User: How does a small helical binder hold on to a surface crowded with acidic side chains, where hydrophobic patches and an arginine lie among the negative charges? The target is a PspA-associated domain-containing protein from Actinomycetes.

Target sequence: MIVRILGEGQWEVPEDAVASLNTLDDRVEQAVSQGDQAQLTLALSELLDEVRSVGTPVPDDQLADSDLILPDVDSSLSEVEGLLADSSEGLIPG

Starting minibinder: SAEYERMSEAVANILVAIAKDALRQAEEGKVPVEPVAEIFVKDMDQFAKGYAKYITEETKNRVLEVVKGNPVLAEAAKKYLDEVLKALQ

Folding the sequences together gives this model.
Amino acid sequence: MIVRILGEGQWEVPEDAVASLNTLDDRVEQAVSQGDQAQLTLALSELLDEVRSVGTPVPDDQLADSDLILPDVDSSLSEVEGLLADSSEGLIPG
Amino acid sequence: SAEYERMSEAVANILVAIAKDALRQAEEGKVPVEPVAEIFVKDMDQFAKGYAKYITEETKNRVLEVVKGNPVLAEAAKKYLDEVLKALQ
Repeated sequence: MIVRILGEGQWEVPEDAVASLNTLDDRVEQAVSQGDQAQLTLALSELLDEVRSVGTPVPDDQLADSDLILPDVDSSLSEVEGLLADSSEGLIPG
Repeated sequence: SAEYERMSEAVANILVAIAKDALRQAEEGKVPVEPVAEIFVKDMDQFAKGYAKYITEETKNRVLEVVKGNPVLAEAAKKYLDEVLKALQ
């Protein structure tokens, strides 16, 4: 799964790591539902750190379509709401 | 409405961020710019499905301003965003 972190680049996330991402994604969804910007910033920081930990950076000299686009840690509630609206399962599919 | 304006700004900010990432990759010069432009449009389209109604002429202008120094990226963005705006009419 190719994941783009806006402002950073692309990471290849193995399919067997998706479950750990879904747990952190639930916290992002909850922060947006509660309208809590501080909780959202913390949840995004944890989610993005896990993507960096379990994923492998895609070098800038490679070309890959993104399967998923994740926001920057400083993203507003509205920006994350926009990313969530097309997913019944939050930011992370599965 | 205030909700429409908030969402329109959010959508524009995300499309601008996608454009900045594409420009960064193109400026590094490690890959051909034409495939970079294809990925750029696919990323915008992946995000913008379901949100096209929030895309405005101001959105297009903001995206084009980011990529104006790269004719290949600018042409690809203009073609895509013009098609989106036309479909809204």

Expert: It has to cover the hydrophobic patches while accommodating the charges around them. The binder's first helix runs from a target helix carrying E79 and L83, past target strand residue R4, to a target loop carrying D60 and L63. The binder's connecting loop and second helix complete the interface. All structures and binding effects here are computed, not measured, and may be mistaken.

User: Should I expect the binder edit D21Y to leave predicted binding intact, or change it?

Expert: Change it, for the worse. In the first helix, binder D21 forms a salt bridge with target R4 and a hydrogen bond to the backbone of target G7. Tyrosine replaces that compact carboxylate with a large neutral ring. The mutant cannot be placed reliably on the target, so blaming the lost interactions is an inference. D21 stays.

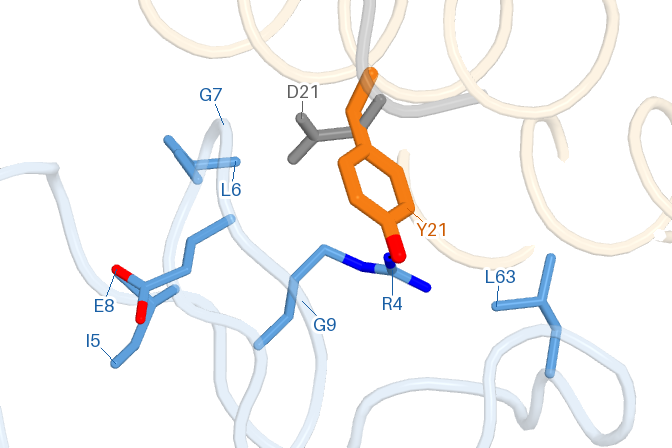
D21Y is shown with the old side chain in gray, the new one in orange, and target residues including R4, L6 and G7 in blue. These views use one predicted model apiece and draw its polar contacts as dashes; the text follows the consensus of the predictions, so the two can differ.

User: True or false: the Q46A mutant is predicted to bind less tightly than the best design so far.

Expert: False; predicted binding is roughly equal. Binder Q46, in the second helix, only grazes target D67, and alanine only grazes target S66, so there seems little to lose. Elsewhere, binder R24 comes near the like-charged target R4, and binder R6 loses its salt bridge to target E81, without evident cost. The edit is not kept.

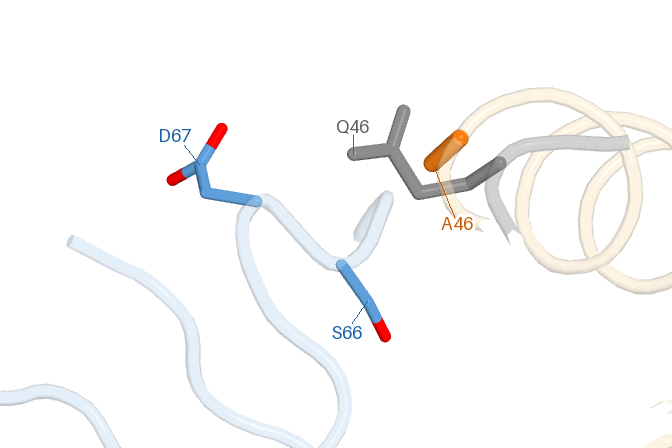
Q46A is shown beside target S66 and D67.

User: Does E28D weaken or strengthen the binder's modelled grip?

Expert: Neither; the modelled grip is essentially unchanged. Binder E28, at the end of the first helix, rests against target D60, acid beside acid. The shorter aspartate makes no lasting contact, so it may give up some packing along with some repulsion. The starting design remains the best so far.

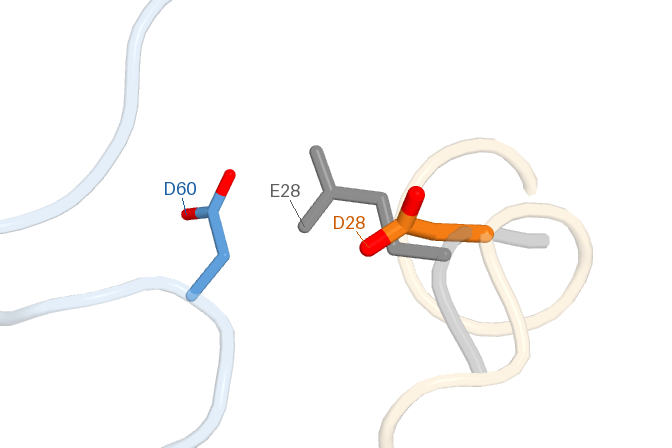
E28D is shown with target D60.

User: Claim: the D21N mutant and the best design so far are predicted to bind about equally. True or false?

Expert: False; the mutant is predicted to bind worse. Asparagine is close to aspartate in size and can still form hydrogen bonds, but it cannot make the salt bridge to target R4. That points to the charge as important, although no trustworthy bound arrangement emerges to confirm it. The edit is dropped.

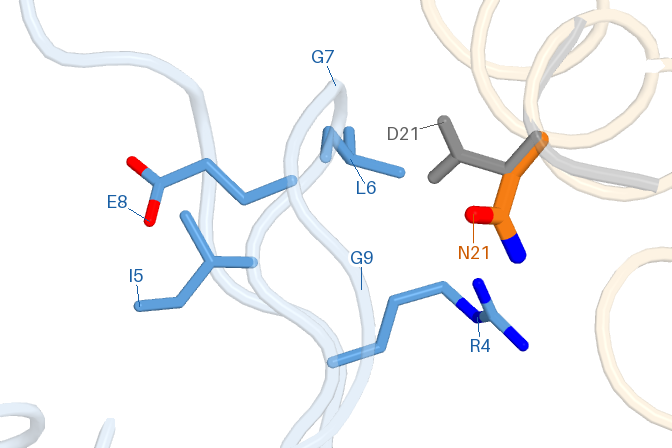
D21N is laid onto the earlier design's pose, near target R4, L6 and G7.

User: Does E28K improve predicted binding?

Expert: Yes, it does in the prediction. Lysine still lies against target D60, as the glutamate does, but turns a like-charge pairing into a salt bridge. Since merely withdrawing the acid brings no gain, the added attraction is the likely cause. Binder I14 also gains packing with target L6, and binder Q25 with target L63. E28K is carried forward.

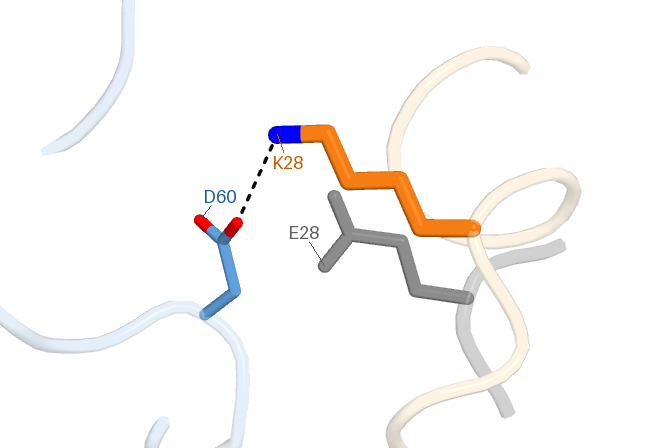
E28K is shown with target D60.

User: Does Q25M make this a better or a worse binder in the predictions?

Expert: A worse one, as predicted against the E28K design. Binder Q25, in the first helix, hydrogen-bonds to the backbone of target D60 and leans on target L63. Methionine simply rests against that aspartate. Binder I14 also loses target L6, while binder Y51 picks up target L83. A polar side chain may suit the edge of this charged loop better. Q25M is set aside.

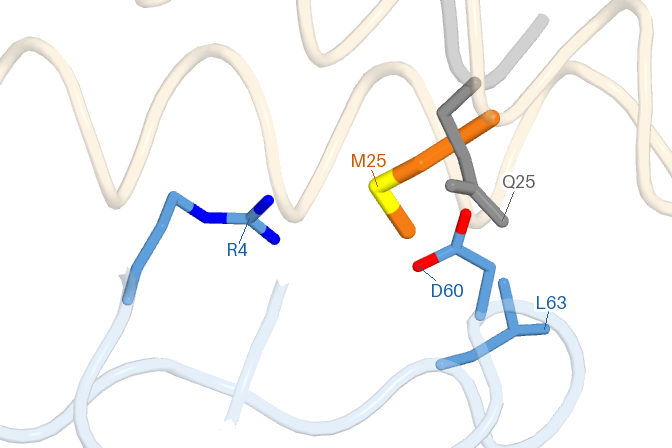
Q25M is shown among target R4, D60 and L63.

User: Should I expect D21M to leave computed binding intact, or change it?

Expert: Change it, and the computed binding is far worse. Binder D21 pairs with target R4, touches target L6 and bonds to the backbone of target G7. Methionine could offer hydrophobic contact but cannot replace the charge, which probably explains the loss. Its actual contacts are unknown because the mutant's placement is uncertain. D21 is retained.

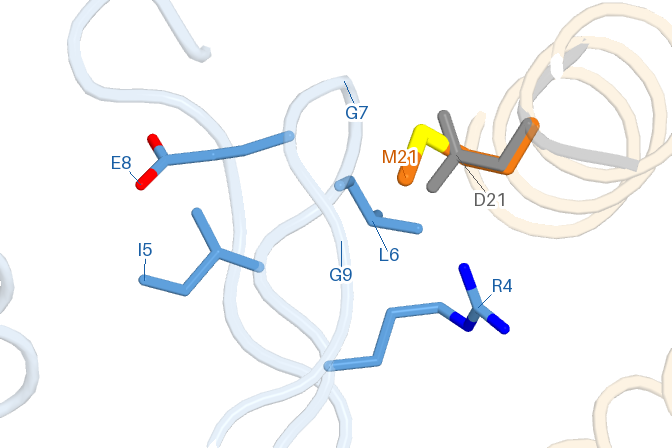
D21M is laid onto the earlier design's pose, beside target R4, L6 and G7.

User: True or false: the Y51T mutant is predicted to bind less tightly than the best design so far.

Expert: False; it is predicted to bind far more tightly. Binder Y51, in the second helix, lies against target A85 and D86 and hydrogen-bonds to that alanine's backbone. Threonine trades these contacts for packing against target G82. Meanwhile binder R6 gains a hydrogen bond to target S78, and binder M7 settles against target S78 and E81. The smaller side chain plausibly lets the first helix seat better on the target helix. Y51T joins E28K.

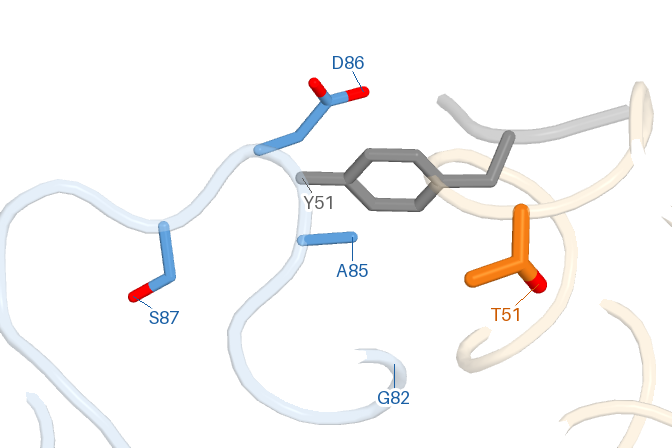
Y51T is shown with target G82, A85, D86 and S87.

User: Does D21P weaken or strengthen the predicted grip?

Expert: It greatly weakens the predicted grip. Proline only brushes target R4, losing the aspartate's salt bridge and its contacts with target L6 and G7. Binder Q25 and V36 also let go of target L63, and binder K30 of target D60. Besides lacking charge, proline has no backbone amide hydrogen and may distort the helix. It is not kept.

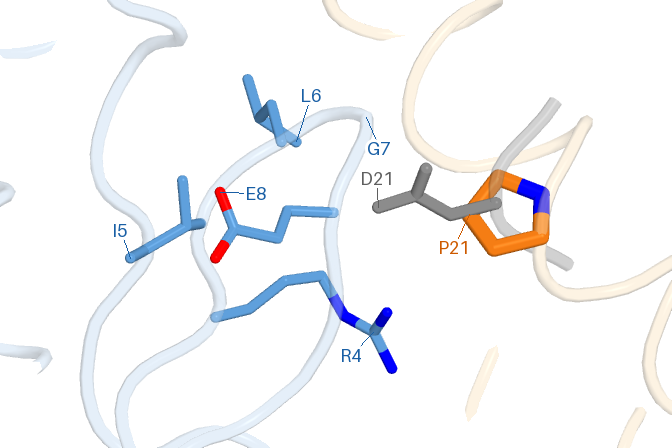
D21P is shown near target R4, L6 and G7.

User: Claim: the N13E mutant and the best design so far have about equal predicted binding. True or false?

Expert: False; the mutant is predicted to bind far worse. Binder N13, in the first helix, hydrogen-bonds to target E79. Glutamate still touches that residue, but puts a negative charge where the amide offers a donor. Repulsion may loosen the whole stretch, since binder R6 loses its bond to target S78, and binder M7 and A10 lose packing against target S78 and E79 respectively. N13 stays.

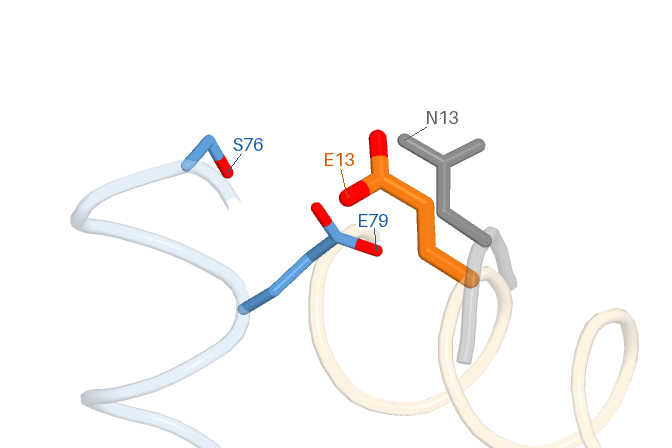
N13E is shown with target S76 and E79.

User: Does V31E improve modelled binding?

Expert: No, it makes modelled binding worse. V31, in the binder's connecting loop, nestles against target D61 and L63. Glutamate finds no stable partner, and neighbouring binder K30 loses target D60 and D61. An acid probably suits neither the leucine nor the aspartates of this target loop. The valine is retained.

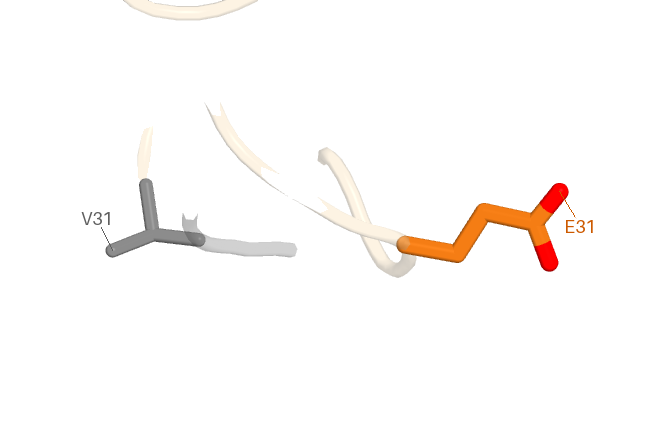
V31E is shown with the old binder laid onto the new pose and no target residue close enough to draw.

User: Is R6N expected to make a better or a worse binder?

Expert: Neither; it is expected to stay comparable. Binder R6, early in the first helix, hydrogen-bonds to target S78 and forms a salt bridge with target E81, whereas asparagine hardly reaches the serine. These peripheral interactions may be worth little because water competes for them. The edit is not adopted.

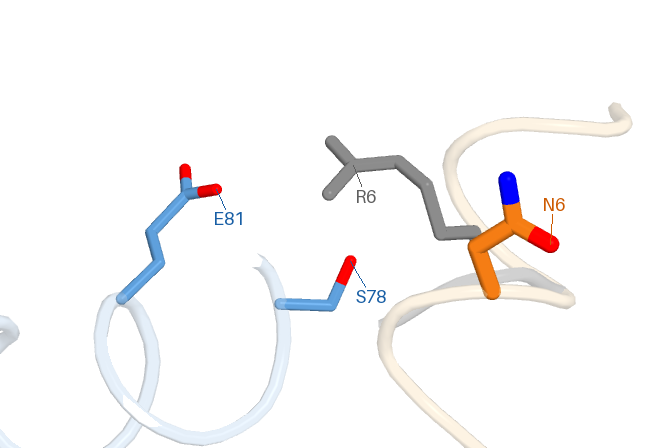
R6N is shown beside target S78 and E81.

User: Should I expect V36M to leave predicted binding intact, or change it?

Expert: Leave it intact, by the prediction. At this second-helix position, valine and methionine both touch target L63, so the extra length apparently adds little. Binder Q25 swaps its contact with that leucine for a hydrogen bond to the backbone of target Q62, and binder K30 loses target D60. V36 stays.

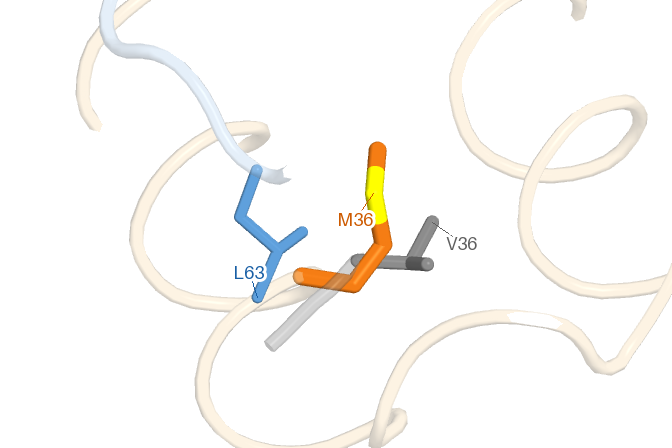
V36M is shown with target L63.

User: True or false: the Q25E mutant is computed to bind less tightly than the best design so far.

Expert: False; it is computed to bind more tightly. Glutamate keeps the packing against target L63, but loses the hydrogen bond to the backbone of target D60 and brings a like charge near that residue. Binder V36 also loses target L63. These contacts do not explain the gain. Q25E is carried forward with E28K+Y51T.

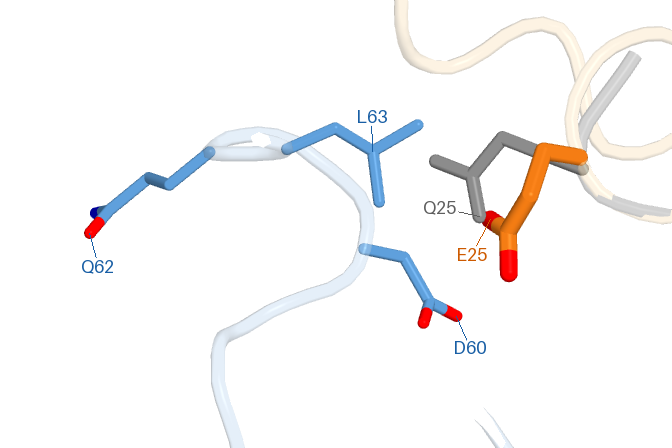
Q25E is shown among target D60, Q62 and L63.

User: Does D43W weaken or strengthen the modelled grip?

Expert: It weakens the modelled grip severely. Binder D43, in the second helix, forms a salt bridge with target R4, hydrogen-bonds to target S66 and touches target I69. Tryptophan keeps the latter contacts and lies against target R4 and L63, but has no charge. Binder I14 and A17 lose target L6. New contacts elsewhere, including a salt bridge from binder E25 to target R4, do not compensate. Lost charge, added bulk or both may be responsible. D43 remains.

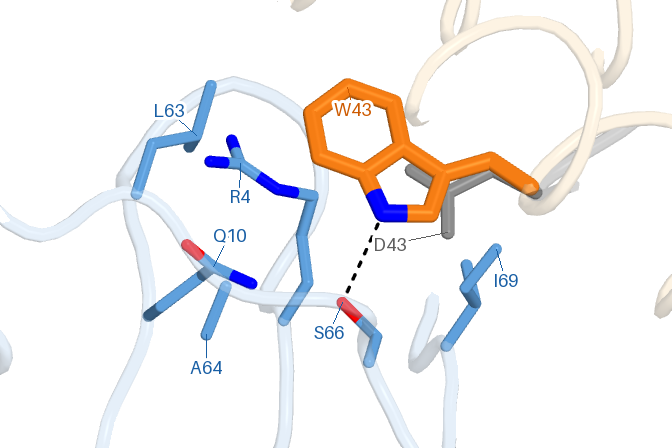
D43W is shown with target residues including R4, L63, S66 and I69.

User: Claim: the N13Y mutant and the best design so far are predicted to bind about equally. True or false?

Expert: False; predicted binding is much worse. Tyrosine touches target E79 without making asparagine's hydrogen bond, and binder R6 and M7 lose interactions with target S78. Gains farther along, such as binder I18 against target I69 and binder E25 pairing with target R4, suggest that the binder shifts unprofitably. The edit is dropped.

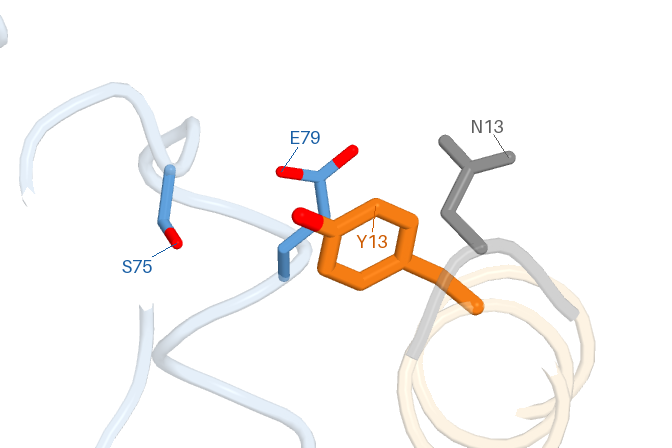
N13Y is shown beside target S75 and E79.

User: Does N13A improve predicted binding?

Expert: No, it makes predicted binding far worse. Alanine still touches target E79 but cannot hydrogen-bond through its side chain. Binder R6 and M7 again lose interactions with target S78, and binder A10 with target E79. Alanine is neither bulky nor charged, so the missing hydrogen bond is the simplest explanation shared by all three replacements. N13 is kept.

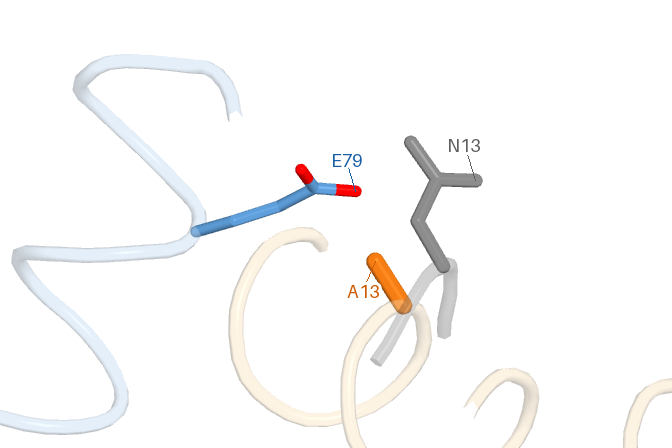
N13A is shown with target E79.

User: Is K42Q predicted to give a better or a worse binder?

Expert: Neither; predicted binding stays comparable. Binder K42, in the second helix, lies against target D65 and forms a salt bridge with it. Glutamine keeps the packing without the charge, suggesting that this bridge contributes little. The edit is not carried forward.

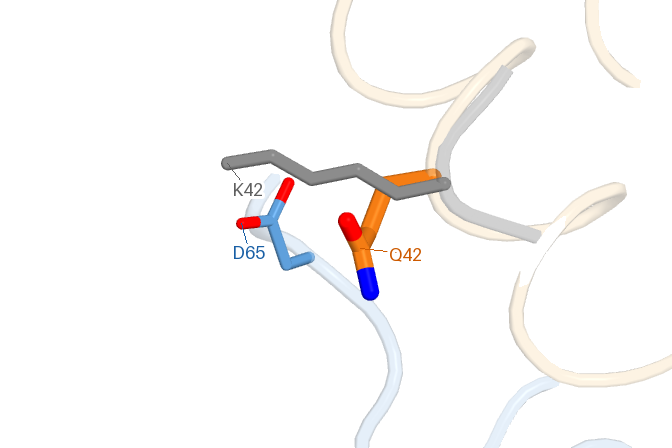
K42Q is shown with target D65.

User: Which design ranks best overall?

Expert: The Q25E+E28K+Y51T mutant, which has a confidently modelled interface and is predicted to bind far better than the start.

Its sequence: SAEYERMSEAVANILVAIAKDALREAEKGKVPVEPVAEIFVKDMDQFAKGTAKYITEETKNRVLEVVKGNPVLAEAAKKYLDEVLKALQ

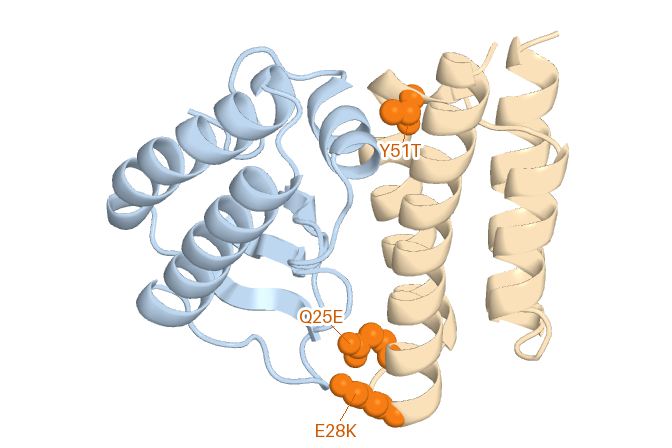
The whole final complex is shown with the target in pale blue, the binder in pale orange and the Q25E+E28K+Y51T side chains as orange spheres.

User: What does this target want from a binder?

Expert: The predictions favor small acids at binder positions 21 and 43, both paired with target R4, and asparagine at 13 to donate a hydrogen bond to target E79. Along the target's acidic loop, they favor lysine at binder position 28 facing target D60, hydrophobic valine at 31 against target L63, and glutamate at 25, though the reason for that last preference is unclear. At binder position 51, compact threonine is strongly preferred to tyrosine. Binder I14, I39 and F47 supply hydrophobic packing in the model, but no edit tests them.

Binder positions 6, 36, 42 and 46 tolerate the replacements tried, so a visible salt bridge is not always an important one. The predictions disfavor removing the charge at 21, placing tryptophan at 43, giving up the hydrogen bond at 13, and introducing an acid at 31 or methionine at 25.